The target was the bacterial small ribosomal subunit protein bS18: MAFRNSRNQGKKKRGTKRIRRRKLCPFTSDPQLAEALNYKNPKLLRRFISERGRIIPRRISGVNTSYQRKLSREIKRARVLALVPFTTVKY

The starting binder was a 120-residue nanobody (VHH): QVQLQESGGGLVQPGGSLRLSCAASGSGLRVYYEGWYRQDPGKGRELVALIFFDGYKTYAGSVKGRFTISRDNAKNTVYLEMSSLKPEDTAVYYCNARRVDSDGNGYNFWGQGTQVTVSS

Co-folded model of the target and the binder:
Amino acid sequence: MAFRNSRNQGKKKRGTKRIRRRKLCPFTSDPQLAEALNYKNPKLLRRFISERGRIIPRRISGVNTSYQRKLSREIKRARVLALVPFTTVKY
Amino acid sequence: QVQLQESGGGLVQPGGSLRLSCAASGSGLRVYYEGWYRQDPGKGRELVALIFFDGYKTYAGSVKGRFTISRDNAKNTVYLEMSSLKPEDTAVYYCNARRVDSDGNGYNFWGQGTQVTVSS
């Protein structure tokens, strides 16, 4: 089943694991964005929270594992300090 | 489904300019962010520029000040204006569109790529 919109390198052989290093993460590519990643920047944090207040998963945001952990921690801190919303249920 | 059509690549002299376009068509999924990545031979694909749903723009350090991303919502098209091009900018440029549906599920779409070559 095709995953033409995945990050396949066009070689769907079985094969060989010649995966080039990929710099897809916005935080890895933008040091100013990475420096601003803390609970005191709710505008930044809200870009990574869904309309229902859930933290957007890495598959969608492209954020790498280490930055996802930091992002999650800072969002949780910001929620406690009432700077960003908790998850809500819409009617 | 969203289909992406890239255009505007080509051969250009150092110092020159190009404008890349990525037109999106298909179902009415909501924009999360869109932009451009590029891939050099021998290196992985790297972010060039993104524009988020709220208008925030992010750029790789190597292109900041030379490239400008913008979006025309009426045409459902994202643009990358590239100026002061250098041989190091030679790469295949891929349009990327990240969308969300009304249930909050996310979707990630890639274009086929367009070659940009900056000859010395």

The site combined helices and loops, and was rich in arginine. The binder's CDR2 gathered around the target's Arg47, Phe48 and Asp30, while CDR1 reached the target's Glu51, Ile56, Ile60 and Ser61. The framework lay along the target's Lys23 and Leu24, and CDR3 touched the backbone of its Ile60. Residues are numbered sequentially along each chain, without an antibody numbering scheme.

All structures and binding effects described here were computed, not measured. Each round altered the current lead, meaning the best design up to that point, and was judged against it.

## Round 1: Phe52Leu

Carrying Phe52Leu, the nanobody was probably a much weaker binder than the starting design. In CDR2, Phe52 had packed against the target's Arg47 and Phe48, whereas the leucine variant could not be placed reliably on the target. An aromatic ring offers a broad face to both arginine and phenylalanine, and a smaller, branched side chain may have been a poor substitute.

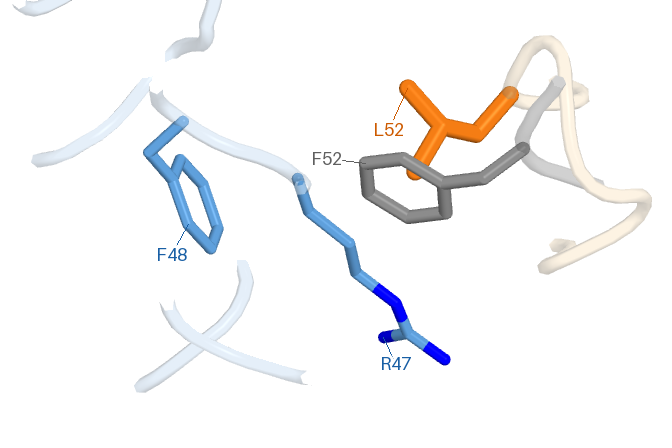
Phe52Leu beside the target's Arg47 and Phe48, with the old side chain in gray, the new one in orange and target residues in blue. Each close-up shows one of several predicted models, with close polar atoms joined by dashes; the text goes by what most predictions agree on, which may be fewer bonds.

## Round 2: Asp54Asn

Asp54Asn was flagged for a steep drop in predicted affinity. Asp54, in CDR2, had rested against the target's Arg47 and formed a salt bridge with it. The variant had no dependable pose. Asparagine is nearly the same shape as aspartate but is neutral, so the negative charge was probably what mattered.

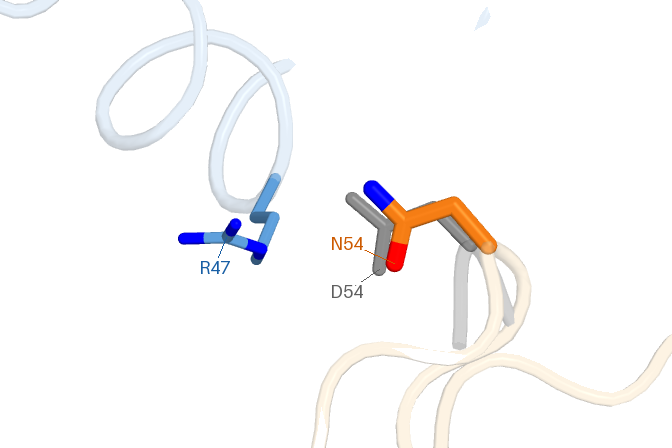
Asp54Asn near the target's Arg47, with the variant laid onto the earlier design's pose.

## Round 3: Thr58Arg

The Thr58Arg variant was expected to lose much of its affinity. Thr58, in CDR2, had touched the target's Asp30 and hydrogen-bonded to it. An arginine might seem a natural partner for that aspartate, but no trustworthy complex emerged. The position may have had room only for a short side chain.

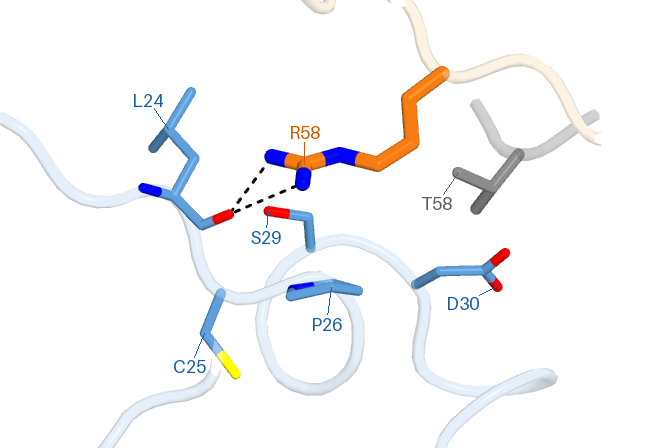
Thr58Arg with the target's Leu24, Cys25, Pro26, Ser29 and Asp30.

## Round 4: Phe53Ile and Asp54Gly

For Phe53Ile with Asp54Gly, the predicted effect on binding was a large decrease. Both CDR2 residues had contacted the target's Arg47, and without the ring and the charge the binding mode became uncertain. Round 2 suggested that losing the aspartate could suffice, so this said little about isoleucine itself.

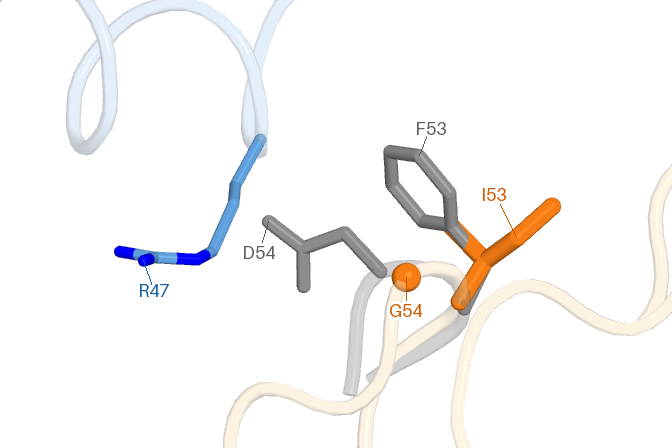
Phe53Ile and Asp54Gly near the target's Arg47, with the variant laid onto the earlier design's pose.

## Round 5: Tyr32Trp

After Tyr32Trp, computed affinity was reduced. Tyr32, in CDR1, had hydrogen-bonded to the backbone of the target's Arg47 and packed against its Ile56, Ile60 and Ser61. Tryptophan kept all of this and also reached the target's Phe48, while the binder's Arg98 gained a hydrogen bond to the backbone of target Ser61. The contacts did not explain the loss, a reminder that more contact need not mean a better fit.

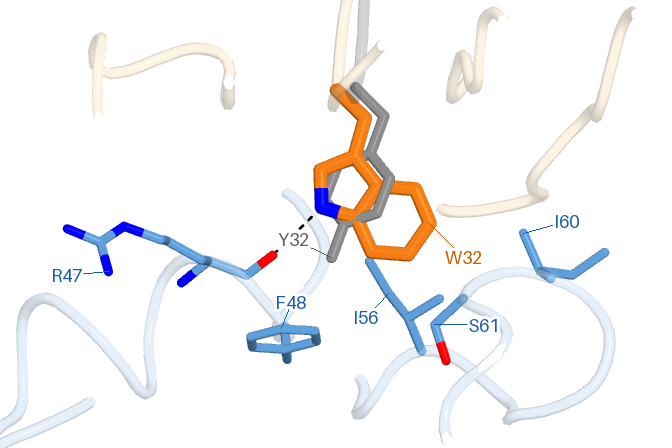
Tyr32Trp among the target's Arg47, Phe48, Ile56, Ile60 and Ser61.

## Round 6: Tyr33Thr and Tyr56Glu

Compared with the current lead, the binder carrying Tyr33Thr and Tyr56Glu showed a loss of predicted affinity. Tyr33, in CDR1, had leaned on the target's Ser61 and hydrogen-bonded to its backbone. Tyr56, in CDR2, had packed against the target's Leu33 and Arg47 and hydrogen-bonded to its Asp30. No convincing pose remained. Threonine may have been too short, or glutamate repelled by that aspartate, but the effects could not be separated.

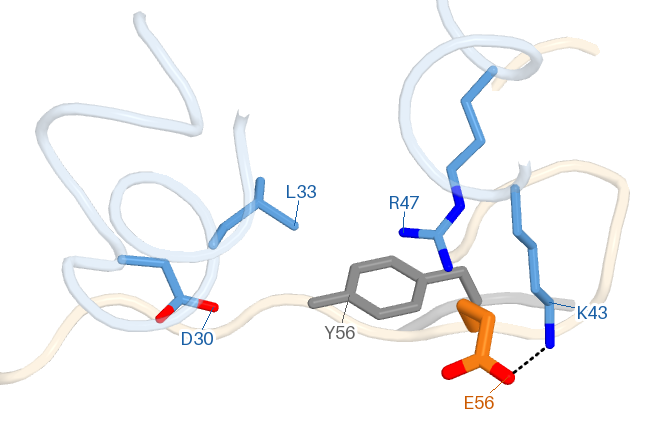
Tyr56Glu with the target's Asp30, Leu33, Lys43 and Arg47.

## Round 7: Gly104Asp

With Gly104Asp, the nanobody was probably a stronger binder than the current lead. Gly104, in CDR3, had made no lasting contact. The aspartate formed a salt bridge with the target's Arg54, hydrogen-bonded to its Ser50 and packed against its Arg52. A carboxylate plausibly suited this basic loop, giving an idle position a useful role.

Elsewhere, the binder's Ser102 and Gly61 gained backbone hydrogen bonds to the target's Arg52 and Ser29, respectively, and the binder's Lys64 formed a salt bridge with target Asp30. That aspartate lost its hydrogen bond to the binder's Tyr56 and its packing with Thr58. This variant became the current lead.

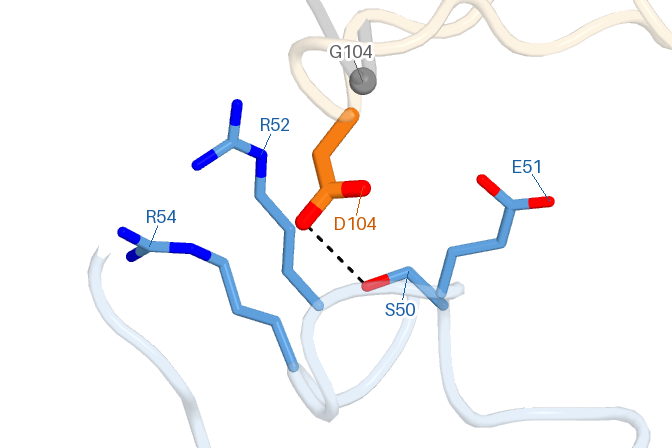
Gly104Asp beside the target's Ser50, Glu51, Arg52 and Arg54.

## Round 8: Tyr32Phe

Tyr32Phe registered as essentially flat in predicted affinity. Removing the hydroxyl cost the hydrogen bond to the backbone of the target's Arg47, but the ring still packed against its Ile56, Ile60 and Ser61 and now met its Phe48. Together with the tryptophan result, this suggested that ring size mattered more than the hydrogen bond. The lead kept its tyrosine.

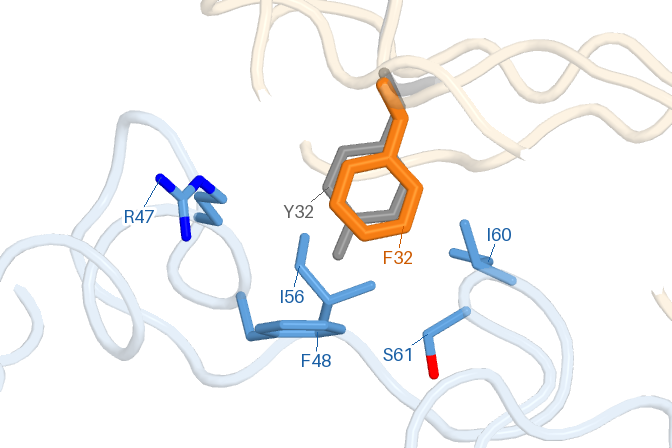
Tyr32Phe among the target's Arg47, Phe48, Ile56, Ile60 and Ser61.

## Round 9: Tyr32Met and Asp54Glu

The variant with Tyr32Met and Asp54Glu was expected to lose affinity. Met32 hydrogen-bonded to the target's Arg47 through its own backbone and touched the target's Phe48, Ile56 and Ser61, but no longer its Ile60. Glu54 kept the negative charge yet held no steady contact, so its salt bridge to target Arg47 vanished.

The pose shifted, and the binder's Arg30 traded its salt bridge with target Glu51 for hydrogen bonds to the target backbone. The framework also lost contacts with the target's Lys23 and Leu24. Either change could have been responsible, although the idle glutamate hinted that position 54 needed the right length as well as charge.

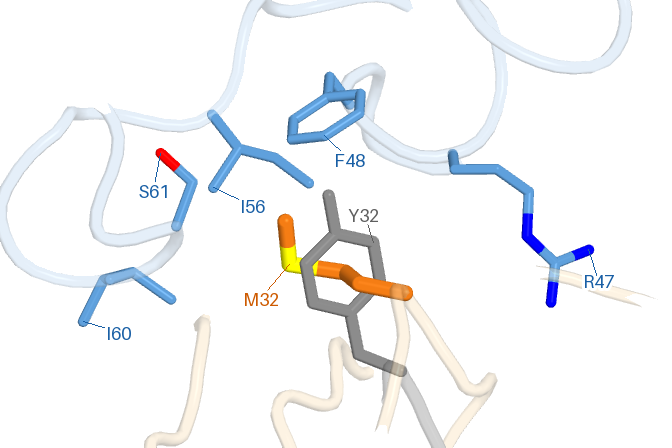
Tyr32Met with the target's Arg47, Phe48, Ile56, Ile60 and Ser61.

## Round 10: Tyr32Phe and Ser102Arg

For Tyr32Phe with Ser102Arg, the computed difference in binding was negligible. Phe32 behaved as in round 8. In CDR3, Arg102 kept the serine's hydrogen bond to the target's Arg52, which came from the binder's backbone and so probably depended little on the side chain. In the framework, Gly42 gained a hydrogen bond to target Arg20, and Gly61 lost its bond to target Ser29. Neither change was kept.

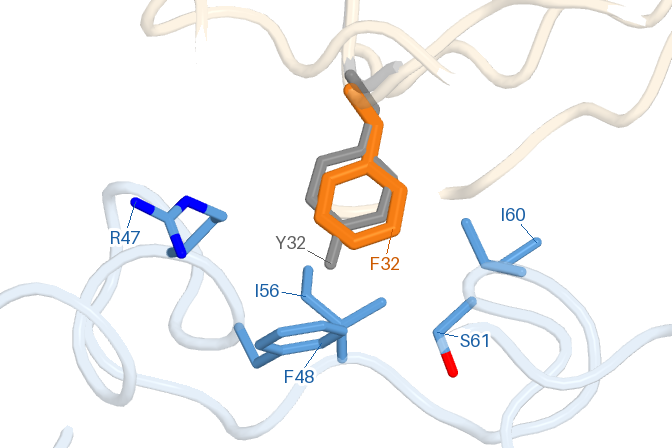
Tyr32Phe shown with the target's Arg47, Phe48, Ile56, Ile60 and Ser61.

## Round 11: Leu50Gly

Following Leu50Gly, predicted affinity was sharply reduced. Leu50, in CDR2, had packed against the target's Pro26, and the glycine variant found no reliable pose. Removing the side chain may have left a hydrophobic gap, or loosened the strand that supports CDR2.

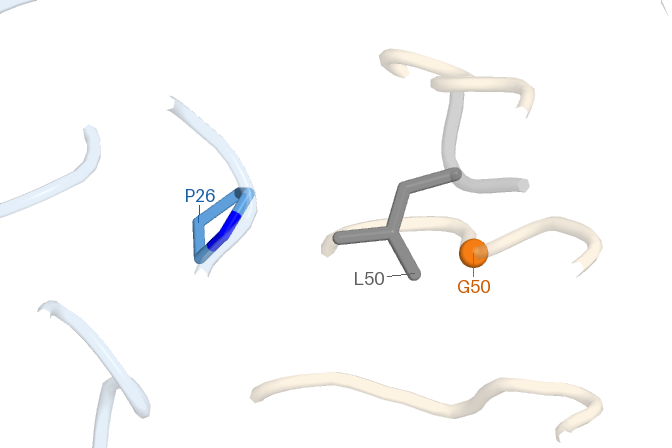
Leu50Gly next to the target's Pro26.

## Round 12: Arg30Asn and Tyr33Ile

Relative to the current lead, the binder carrying Arg30Asn and Tyr33Ile showed weaker predicted binding. Neither new CDR1 residue held a steady contact, so the salt bridge to the target's Glu51 and the hydrogen bond to its Ser61 backbone disappeared. The pose moved, and the binder's Tyr32 lost the target's Arg47, Ile56 and Ile60. New framework contacts, including a salt bridge from the binder's Glu34 to target Lys23, apparently did not compensate. CDR1 seemed to have come loose, though neither change could be singled out.

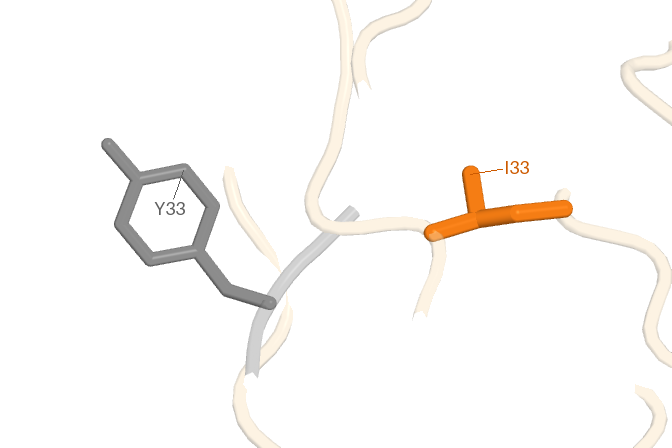
Tyr33Ile, with the old binder laid onto the new pose and no target residue close enough to be drawn.

## Round 13: Gly106Trp

Carrying Gly106Trp, the nanobody probably bound about as well as the current lead. Gly106, in CDR3, had only grazed the target's Arg59 and Ile60, whereas tryptophan packed against its Ser50, Ile56 and Ile60. However, the binder's Tyr32 lost its packing on target Ile60 and Ser61, and Tyr33 lost its hydrogen bond to that serine. Despite some gains elsewhere, the large ring seemed mainly to compete with CDR1 for the same surface. It was not adopted.

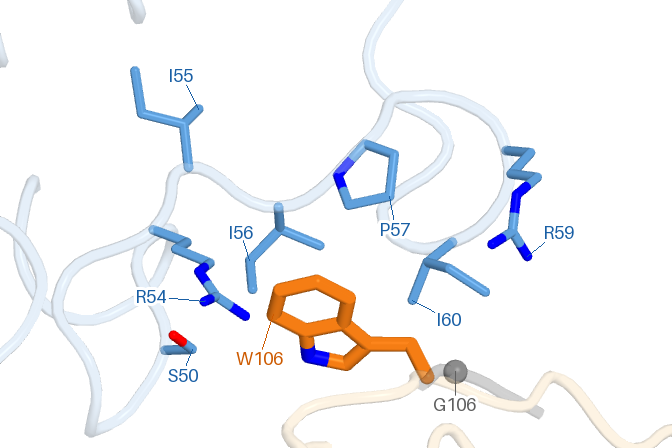
Gly106Trp with the target's Ser50, Arg54, Ile55, Ile56, Pro57, Arg59 and Ile60.

## Round 14: Arg98Glu

Arg98Glu was marked by a large fall in predicted affinity. Arg98, in CDR3, had hydrogen-bonded to the backbone of the target's Ile60, while glutamate merely rested against that residue. The pose shifted, separating the binder's Tyr33 from target Ser61 and loosening its Tyr37 from target Leu24. A carboxylate cannot donate a hydrogen bond to a backbone carbonyl, which may explain why added negative charge did not help here, even on so basic a target.

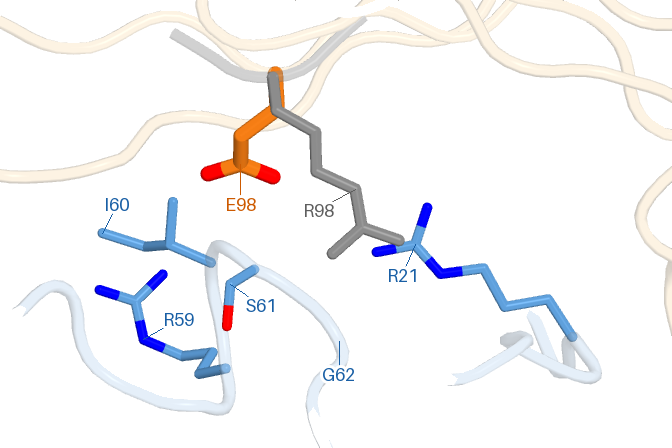
Arg98Glu with the target's Arg21, Arg59, Ile60, Ser61 and Gly62.

## Round 15: Phe52Trp and Tyr56Trp

The variant with Phe52Trp and Tyr56Trp was expected to keep roughly the affinity of the current lead. Trp52 retained the target's Arg47 and Phe48 and reached its Pro26, which the binder's Leu50 no longer touched. Trp56 stayed on target Arg47 but lost target Leu33, and the binder's Thr58 touched target Asp30 without hydrogen-bonding to it. Larger rings seemed to be tolerated as a pair, redistributing contacts without net benefit. The lead stayed as it was.

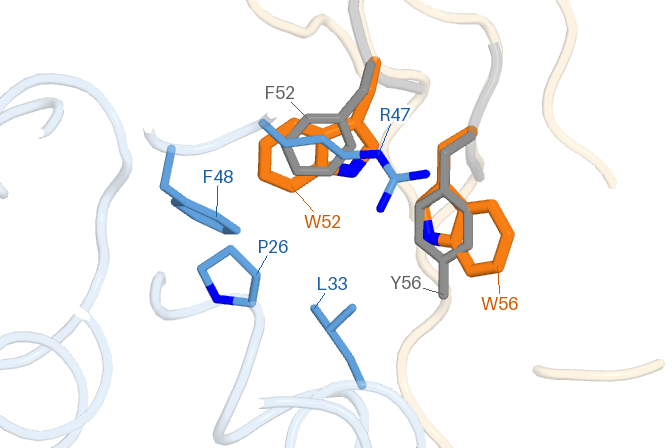
Phe52Trp and Tyr56Trp with the target's Pro26, Leu33, Arg47 and Phe48.

## Round 16: Phe53Tyr

For Phe53Tyr, the predicted effect on binding was an increase. The CDR2 ring packed against the target's Arg47 both before and after, so the contacts offered no clear explanation. Tyrosine preserves the aromatic face and adds a hydroxyl, which may have suited these polar surroundings. The change joined Gly104Asp in the current lead.

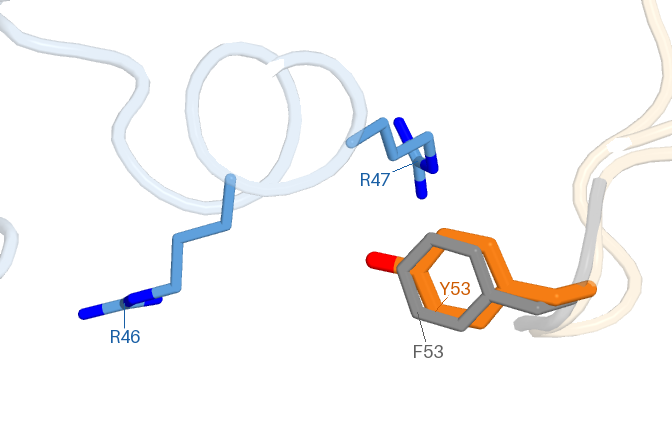
Phe53Tyr beside the target's Arg46 and Arg47.

## Round 17: Tyr33Arg and Thr58Ser

After Tyr33Arg and Thr58Ser, computed affinity was improved. Arg33 kept the hydrogen bond to the backbone of the target's Ser61, though not the tyrosine's packing, and Ser58 kept the hydrogen bond to the target's Asp30. This fitted a need for a long donor at position 33 and a short one at 58.

The binder's Tyr53 now hydrogen-bonded to the backbone of target Arg46, the backbone of its Tyr59 bonded to target Asp30, and its Leu47 packed against target Leu24. The binder's Tyr32 lost contact with target Ser61, and its Asp103 lost a salt bridge to target Lys90. Neither change could be credited alone, and both were kept.

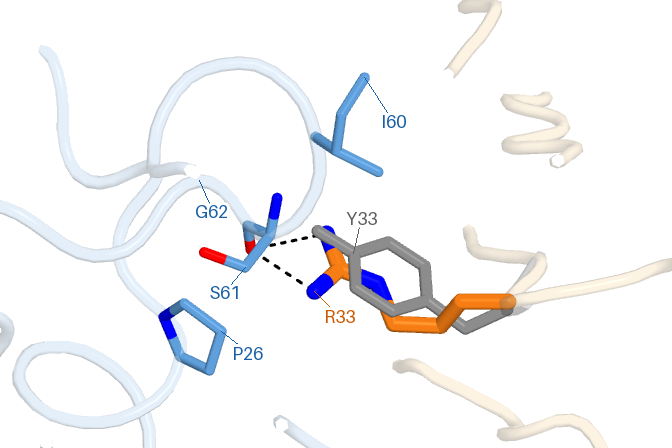
Tyr33Arg with the target's Pro26, Ile60, Ser61 and Gly62.

## The resulting design

The best design combined Tyr33Arg, Phe53Tyr, Thr58Ser and Gly104Asp. It was predicted to bind far better than the starting nanobody, with a confidently modelled interface.

Its sequence was: QVQLQESGGGLVQPGGSLRLSCAASGSGLRVYREGWYRQDPGKGRELVALIFYDGYKSYAGSVKGRFTISRDNAKNTVYLEMSSLKPEDTAVYYCNARRVDSDDNGYNFWGQGTQVTVSS

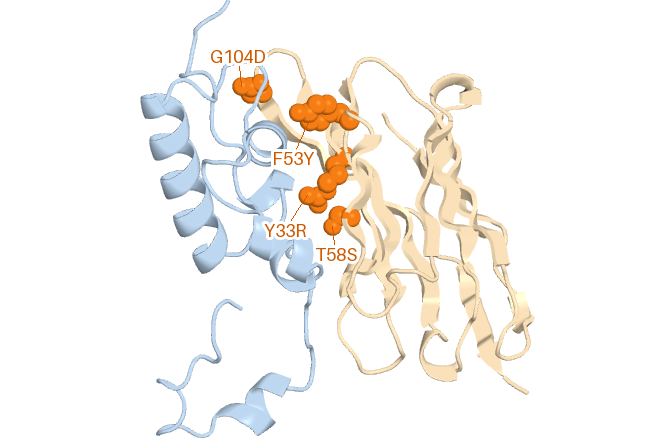
The whole final complex, with the target in pale blue, the binder in pale orange and the side chains that differ from the start as orange spheres.

## What this target wants from a binder

The predictions favored surrounding the target's Arg47 with aromatic rings at binder positions 52, 53 and 56, with tyrosine preferred at 53, and an aspartate at 54. They also favored aspartate at binder position 104, facing the target's Ser50, Arg52 and Arg54. Hydrophobic packing was best served by the binder's Leu50 against target Pro26, and by tyrosine or phenylalanine at 32 against target Ile56 and Ile60.

Long hydrogen-bond donors were favored where the binder met the backbone of target Ile60 and Ser61: arginine at 98, and arginine or tyrosine at 33. A small hydroxyl side chain at 58 suited target Asp30. The best design also kept the binder's Arg30 paired with target Glu51, and its framework along target Lys23 and Leu24.

The predictions argued against neutralizing position 54, shrinking 50 or 52, or placing tryptophan at 32, arginine at 58 or glutamate at 98. Extra bulk at 106 brought no expected gain. Although the target was strongly basic, negative charge was favored only where it could reach a specific positive partner.